# Editing a nanobody against Lagenidium giganteum elicitin

The nanobody covered a largely helical surface of elicitin from Lagenidium giganteum, along with an adjoining loop and a short strand. Every structure and binding outcome described here came from computational prediction, and nothing was measured.

Target sequence: MKLSVVTFAAIGLMASGIHAWSEEPCVFFERNKITRALTKLWGNSDVVACSNDSGYDITTASAGPTDEQLRNMCELDACKRVIKFIVSKDLPDCVFTTPSGVAKNMKGEAADFGPTCDALK

Starting nanobody: QVQLQESGGGLVQPGGSLRLSCAASGDISNILAMGWYRQSPGKQRELVATIITGEGTYHVYSVKGRFTISRENAKNAWYLQMNSLKPEDTGVYYCHAFLDVNAHSWGQGTQVTVSS

Backbone model:
Amino acid sequence: MKLSVVTFAAIGLMASGIHAWSEEPCVFFERNKITRALTKLWGNSDVVACSNDSGYDITTASAGPTDEQLRNMCELDACKRVIKFIVSKDLPDCVFTTPSGVAKNMKGEAADFGPTCDALK
Amino acid sequence: QVQLQESGGGLVQPGGSLRLSCAASGDISNILAMGWYRQSPGKQRELVATIITGEGTYHVYSVKGRFTISRENAKNAWYLQMNSLKPEDTGVYYCHAFLDVNAHSWGQGTQVTVSS
């Protein structure tokens, strides 16, 4: 398949836009809930394996994965288990801003991972 | 905001030891995790060891038994004791502080070179 980086982003983002996740900023207790859930991933062997094999470390990344990293993550059981864990936490539907200034909805990105991977096939 | 400053890197022969220090300043009371990472030329930055507030430490397999992460509360400092160093341990070592999803901090890095 020869879909470009832009094409993958557009497909995933357009699908997310139709079933849009919240763009409201996370309030304090929501950020705290997300933070506590992510703290559970520090030192987790699946997170380490996913990072090493895909190049994307969800615990330290200031942006989303590149298209290449995302394609790699879709093929890795360790990455799938990390995403499944995040989905299981039922995180708040809200946006927090990474240190680099990128807005991120962790609930939405984790929930959209499976469909995004299916679209890349 | 947390500012991090690494020190203690240098040139060392195989089998030698180094102790890296990460001094933290600013709003340090809320640090939930501290980690040491390393980056070899042409490779991605990778975790070496982490200490998680209230949970303990984790060391990747390649350094387990040789490296030890620790914290000295009185000095607001974290350390990486590196023993039995090998050429493959060569790289730039960074400390990283996780405070919350809005607040991560990296140090500037310190070079470790293991060569005869």
């Amino acid at each position: 398949m020869k879909l470009s980086v832009v094409t993958f982003a557009a497909i995933g983002l357009m699908a997310s836009g139709i079933h849009a996740w919240s763009e409201e900023p996370c309030v304090f207790f929501e950020r705290n809930k997300i933070t506590r859930a992510l703290t559970k991933l520090w030192g987790n062997s699946d997170v380490v394996a996913c990072s090493n094999d895909s190049g994307y470390d969800i615990t330290t990344a200031s942006a989303g994965p590149t298209d290449e990293q995302l394609r790699n993550m879709c093929e890795l059981d360790a990455c799938k288990r990390v995403i499944k864990f995040i989905v299981s936490k039922d995180l708040p539907d809200c946006v927090f801003t990474t240190p680099s200034g990128v807005a991120k909805n962790m609930k939405g990105e984790a929930a959209d991972f499976g469909p995004t991977c299916d679209a890349l096939k | 905001q947390v500012q991090l400053q690494e020190s203690g890197g240098g040139l060392v022969q195989p089998g030698g030891s180094l102790r890296l220090s990460c001094a933290a300043s600013g709003d340090i009371s809320n640090i939930l995790a501290m980690g040491w990472y390393r980056q070899s030329p042409g490779k991605q930055r990778e975790l070496v060891a982490t200490i998680i507030t209230g949970e303990g430490t984790y060391h990747v397999y390649s350094v387990k038994g040789r490296f030890t992460i620790s914290r000295e509360n009185a000095k607001n400092a974290w350390y990486l004791q590196m023993n039995s160093l090998k050429p493959e341990d060569t790289g730039v070592y960074y400390c990283h502080a996780f405070l919350d999803v809005n607040a991560h901090s990296w140090g500037q890095g310190t070079q470790v070179t293991v060569s005869s």

Numbering is sequential along each chain. Target residues are always identified as such, and all others belong to the binder.

In the starting model, A33 of CDR1, I52 of CDR2, and H96 and F98 of CDR3 gathered around target W42, while Y58 lay against target G43 and V48. F98 and D100 touched target T35, and V101 made a backbone hydrogen bond to it while resting among target I34, L38 and F96. Y37, H104 and W106 met target T60, with H104 also reaching target P99. Framework Q44 touched target G55 and hydrogen-bonded to the backbone of target S51.

Each trial edited the template, meaning the best design so far.

## Trial 1: Y58F and N102A

Y58F with N102A was worth a look, because the pair improved predicted binding. F58 lost the hydroxyl but kept its ring against target G43 and V48. A102, like the asparagine, only grazed target R31 and the strand region, while neighbouring D100 gained a salt bridge to target R31. Neither edit could be credited alone, and both entered the template.

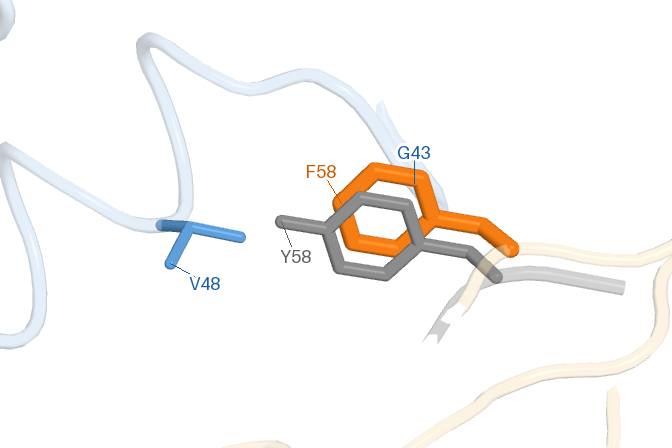
Y58F beside target G43 and V48, with the old side chain gray, the new one orange and target residues blue. These views use one predicted model apiece and draw its polar contacts as dashes; the text follows the consensus of the predictions, so the two can differ.

## Trial 2: H104Q

When it came to H104Q, modelled binding got better. The histidine in CDR3 had leaned on target P99, whereas glutamine hydrogen-bonded to the backbone of target T59. A flexible amide probably suited the exposed loop backbone better than a rigid ring. Q104 was carried forward.

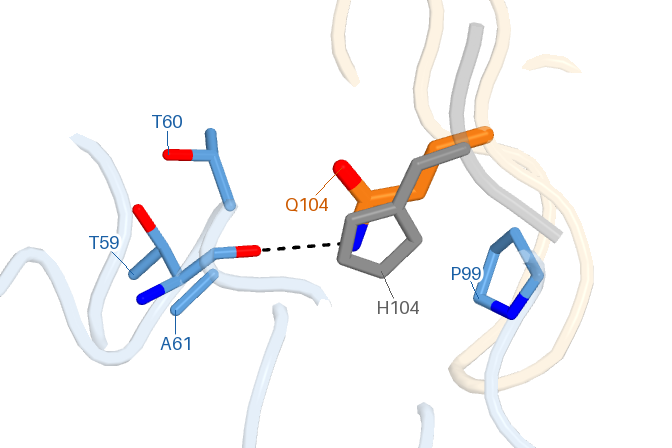
H104Q with target T59, T60, A61 and P99.

## Trial 3: V101W

Carrying V101W, the binder was predicted to attach far less firmly. Valine had nestled among target R31, I34, T35, L38 and F96, where helix meets strand. The variant could not be placed reliably, suggesting that an indole was too large for this recess. V101 stayed.

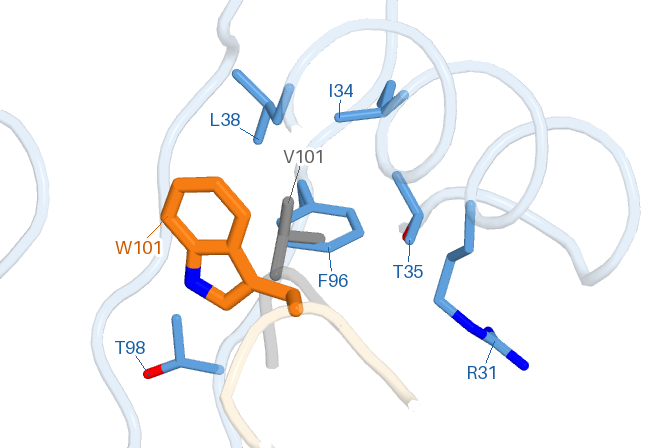
V101W among target R31, I34, T35, L38, F96 and T98.

## Trial 4: F58I

F58I was of interest because it hardly moved predicted binding. Phenylalanine had covered target G43 and V48, while isoleucine made no lasting contact, so this CDR2 contact appeared dispensable. The template kept F58.

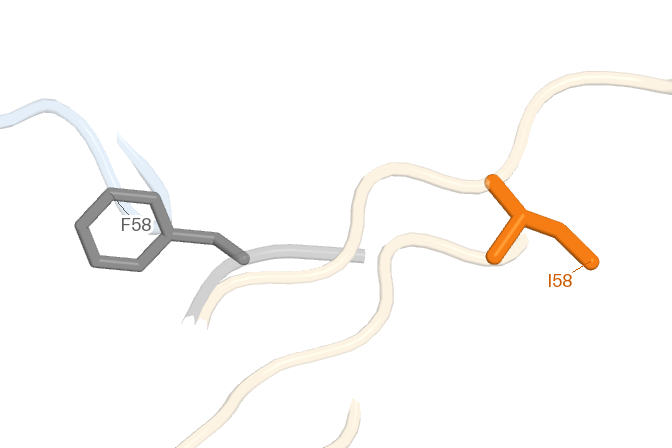
F58I, with the old binder laid onto the new pose and no target residue close enough to draw.

## Trial 5: A102G

As for A102G, computed binding got far worse. Alanine had only brushed target R31, T97 and P99, yet the glycine variant had no dependable placement. Such light contacts did not explain the loss, though glycine's backbone freedom may have loosened CDR3 beside V101. The edit was dropped.

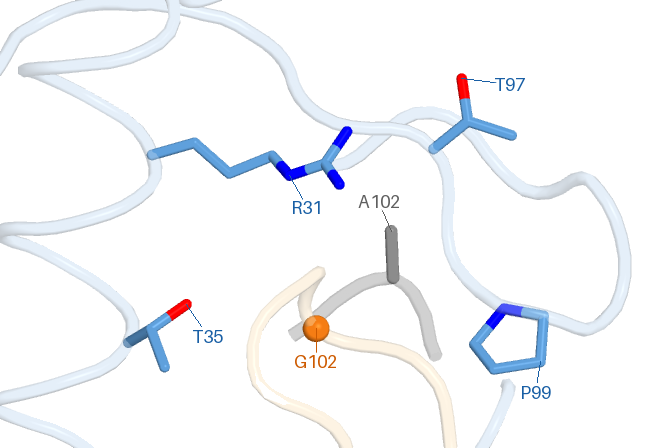
A102G laid onto the earlier design's pose, near target R31, T35, T97 and P99.

## Trial 6: F58I and A102L

With F58I and A102L, the binder was expected to attach less firmly. I58 touched target G43 but gave up target V48. L102 pressed on target R31 and F96, where alanine had made little contact, and F98 lost target T39. Since F58I alone had been neutral, leucine was the likelier cause, perhaps by nudging CDR3 aside. Neither edit was kept.

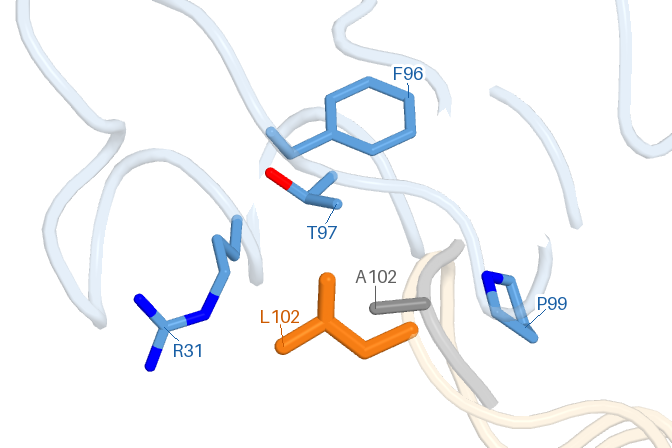
A102L with target R31, F96, T97 and P99.

## Trial 7: I52T and F58E

I52T with F58E merited a look, because the pair left predicted binding about level. Threonine, branched like isoleucine, still rested on target W42. E58 let go of target G43 and V48, but the binder's Y61 took up that patch, possibly compensating. The template was unchanged.

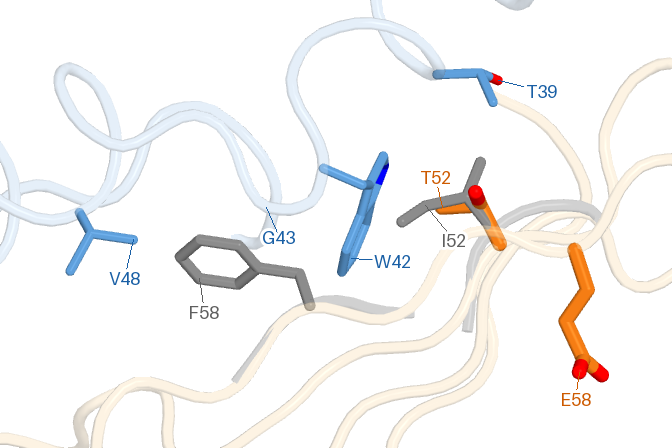
I52T and F58E with target T39, W42, G43 and V48.

## Trial 8: I52Y

When it came to I52Y, modelled binding got worse. Tyrosine kept isoleucine's contact with target W42, reached target G43 and V48, and hydrogen-bonded to target D57 and T59. However, the binder sat differently, so accommodating the ring may have cost a better overall fit. I52 stayed.

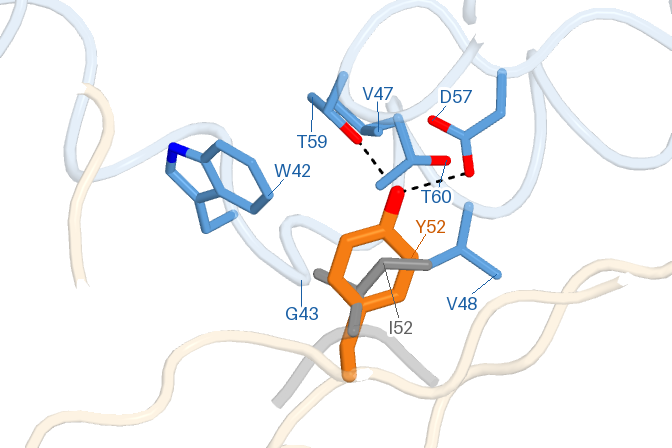
I52Y, with the old binder laid onto the new pose, near target W42, G43, V48, D57 and T59.

## Trial 9: A33Y and A102Y

Carrying A33Y and A102Y, the binder was predicted to hold far less firmly. A33 had sat against target W42 and A102 had skimmed target R31, T97 and P99. With the tyrosines, no trustworthy arrangement emerged. Either ring could have crowded the interface, and both were discarded.

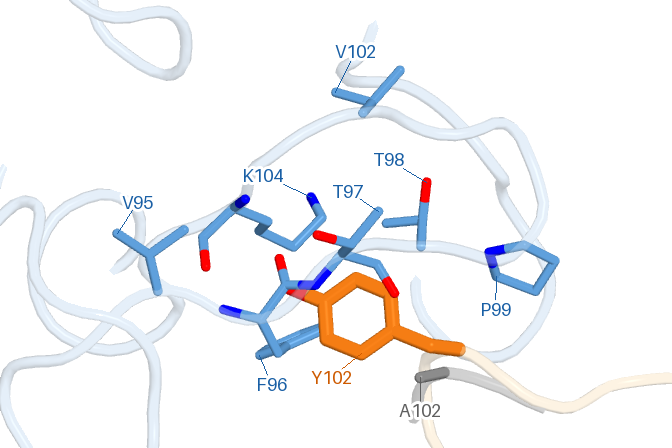
A102Y laid onto the earlier design's pose, beside target F96, T97, T98 and P99.

## Trial 10: F98Y and V101T

F98Y with V101T deserved attention, because the pair greatly impaired predicted binding. F98 had spanned target T35, T39 and W42, and V101 had met the hydrophobic target residues I34, L38 and F96. The variant's position was uncertain. Each edit introduced a hydroxyl, which is costly to bury without a partner, so either might have been responsible. Neither was retained.

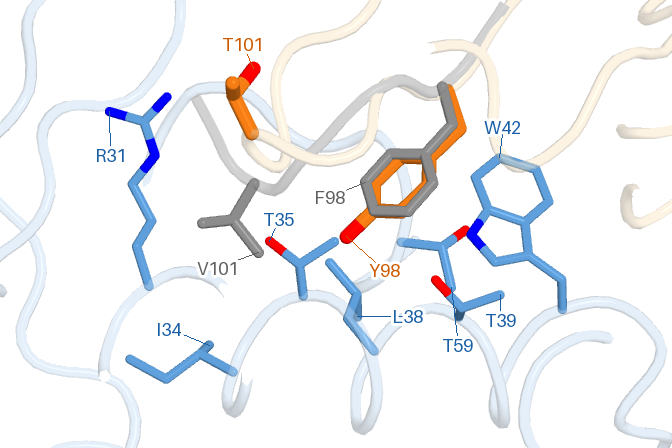
V101T and F98Y laid onto the earlier design's pose, with target I34, T35, L38, T39 and W42.

## Trial 11: L99V and A103R

For L99V with A103R, computed binding got worse. Before and after, position 99 scarcely reached target T35 and position 103 scarcely reached target P99. Y37 even gained a hydrogen bond to target W42, so the contacts did not explain the decline. The template stood.

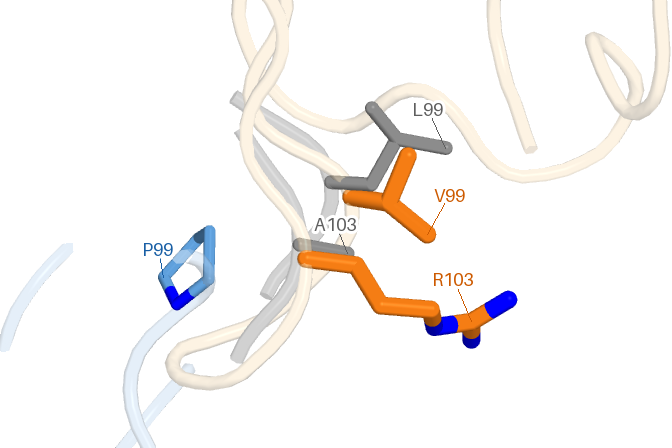
A103R and L99V with target P99.

## Trial 12: A103L

Carrying A103L, the binder was expected to attach about as firmly as before. Leucine only glanced off target P99, as alanine had, so its extra hydrophobic surface apparently found little to cover. The template remained as it was.

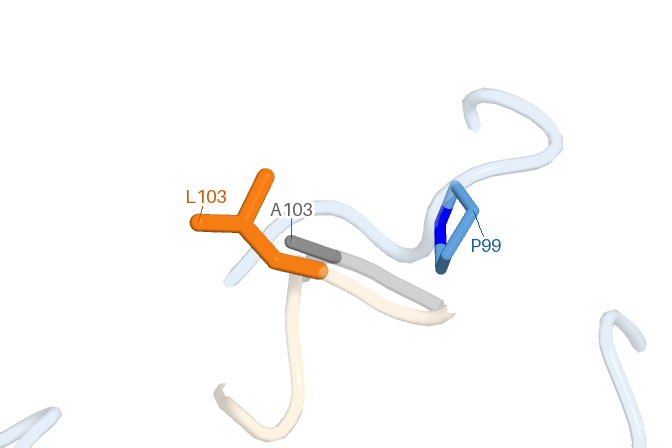
A103L beside target P99.

## Trial 13: A33V

A33V was worth a look, because it improved modelled binding. Valine kept alanine's contact with target W42 and extended to target T39. Elsewhere, Y37 gained a hydrogen bond to target W42, and E55 formed a salt bridge with target K40. A small branched side chain plausibly filled spare room against the helix and settled its neighbours. V33 joined the template.

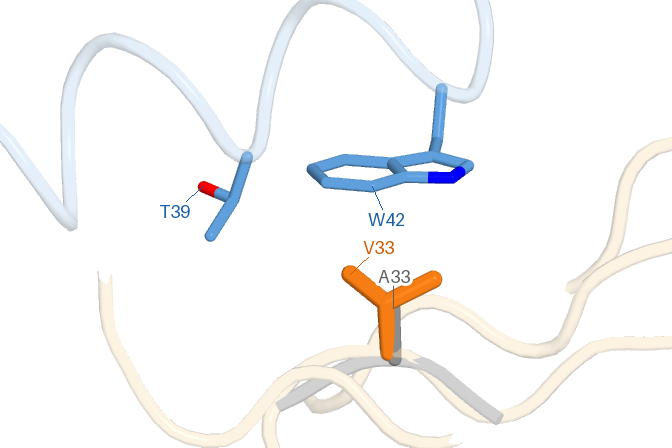
A33V with target T39 and W42.

## Trial 14: T50W and L99R

When it came to T50W and L99R, predicted binding got far worse. T50 had rested on target W42, while L99 had lain at the fringe of target T35. No convincing complex was obtained for the variant. Crowding of target W42 by the new indole seemed plausible, but the arginine's share could not be separated. Both edits were dropped.

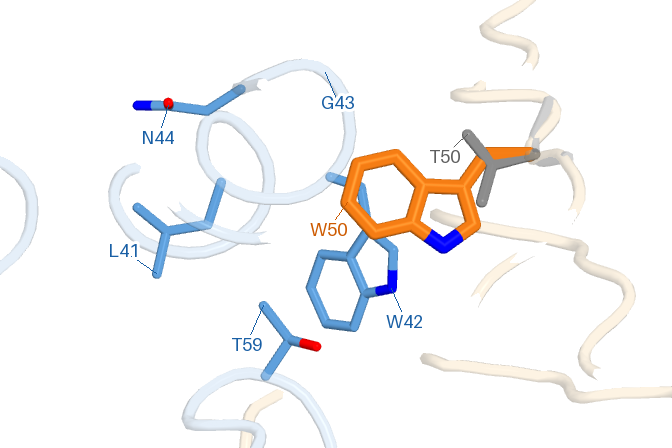
T50W laid onto the earlier design's pose, near target L41, W42, G43, N44 and T59.

## Trial 15: L32F and E55T

With L32F and E55T, the binder was predicted to attach far less firmly. F32 lay against target T39, which leucine had only brushed, while T55 lost the glutamate's salt bridge to target K40 and found no replacement. The missing charge pair, the bulkier CDR1 residue or both may have mattered. Neither edit was kept.

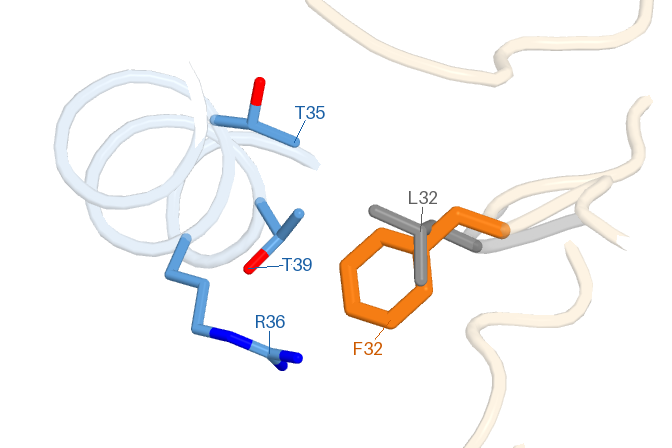
L32F with target T35, R36 and T39.

## Trial 16: F98L and V101A

F98L with V101A was of interest because the pair impaired computed binding. L98 still met target T35 and W42. A101 lost valine's contact with target F96, and its backbone hydrogen bond moved from target T35 to target N32. A102 took over both former roles, while D100 lost target T35 and its salt bridge to target R31. CDR3 seemed to have slipped along the helix with these smaller side chains. The template was unchanged.

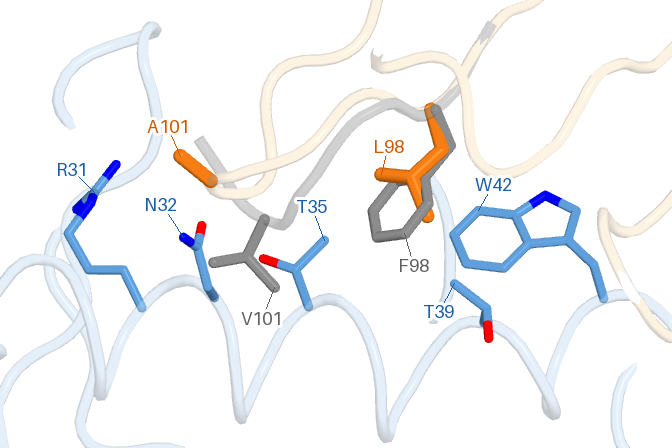
V101A and F98L, with the old binder laid onto the new pose, beside target R31, N32, T35, T39 and W42.

## Trial 17: I28V and N30S

As for I28V and N30S, predicted binding stayed about where it was. Neither CDR1 position engaged the target consistently before or after, which fitted the neutral result. The edits were not carried forward.

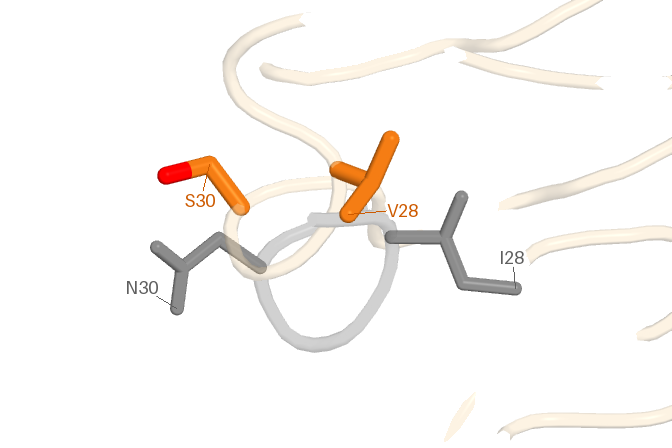
I28V and N30S, with no target residue near enough to draw.

## Trial 18: T50S and A103L

Carrying T50S and A103L, the binder was expected to attach more firmly. Serine kept threonine's contact with target W42 and added a hydrogen bond to its backbone. L47, I52 and E55 gained close contact with target W42, T39 and K40, respectively. L103 still only grazed target P99 and had been neutral on an earlier template, so T50S was the likelier contributor. Losing a methyl group perhaps let CDR2 approach more closely. Both edits entered the template.

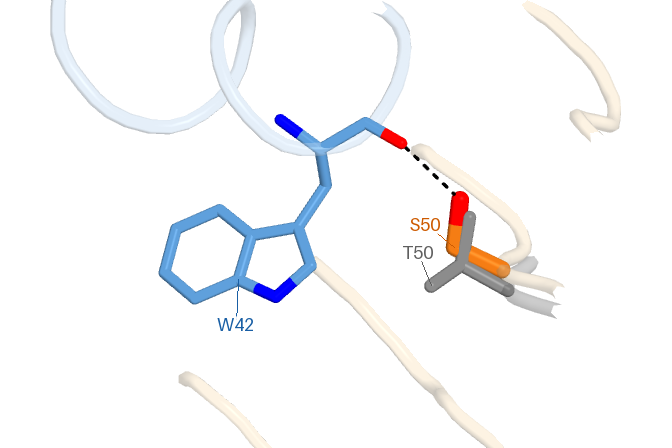
T50S beside target W42.

## Trial 19: L32T and A102Q

L32T with A102Q merited a look, because the pair greatly impaired modelled binding. L32 had by then settled on target T39, and A102 remained lightly against target R31, T97 and P99. The variant could not be positioned with any certainty. Reduced hydrophobic cover at 32 or extra length at 102 could have contributed. Neither edit was adopted.

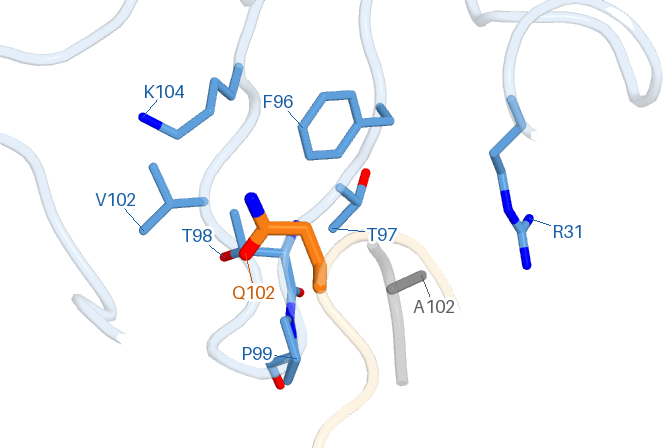
A102Q laid onto the earlier design's pose, near target R31, F96, T97 and P99.

## The final design and what this target wants

The best design came from trial 18 and carried A33V, T50S, Y58F, N102A, A103L and H104Q. Its predicted binding was far better than that of the starting nanobody, and its interface was modelled with confidence.

Final nanobody: QVQLQESGGGLVQPGGSLRLSCAASGDISNILVMGWYRQSPGKQRELVASIITGEGTFHVYSVKGRFTISRENAKNAWYLQMNSLKPEDTGVYYCHAFLDVALQSWGQGTQVTVSS

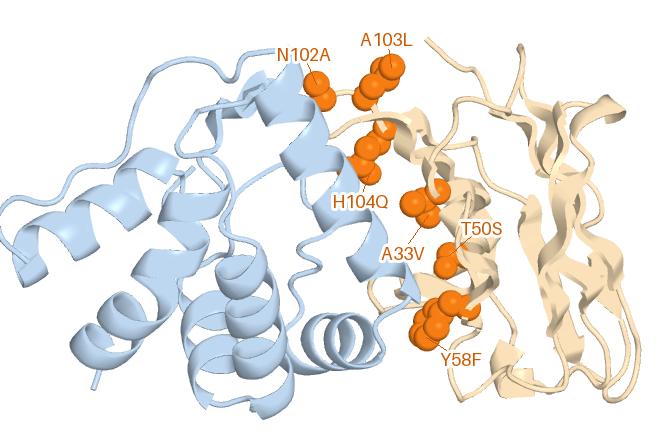
The whole final complex, with the target pale blue, the binder pale orange and side chains that differ from the start as orange spheres.

The predictions favored a close enclosure of target W42 by V33, L47, S50, I52, H96 and F98, with hydrogen bonds from Y37 and S50. Compact side chains suited the tight positions: valine at 33, serine at 50, and isoleucine or threonine at 52. In CDR3, they favored phenylalanine at 98, a small branched hydrophobe at 101 between helix and strand, and alanine at 102.

Around this core, the preferred model paired acidic D100 and E55 with target R31 and K40, and the amides of Q44 and Q104 with the backbone of target S51 and T59. L32 covered target T39, and aromatic Y37 and W106 covered target T60. Position 58 tolerated varied chemistry, and 103 accepted leucine.

The predictions argued against large aromatics at 52 and 101, glycine at 102, and probably bulk at 102 as well. Large rings at 33 or 50, smaller or more polar residues at 98 and 101, and loss of the charge at 55 also fared poorly, though only in paired edits. Added contacts did not reliably improve predicted binding, and the gains came with modest edits that appeared to refine the existing fit.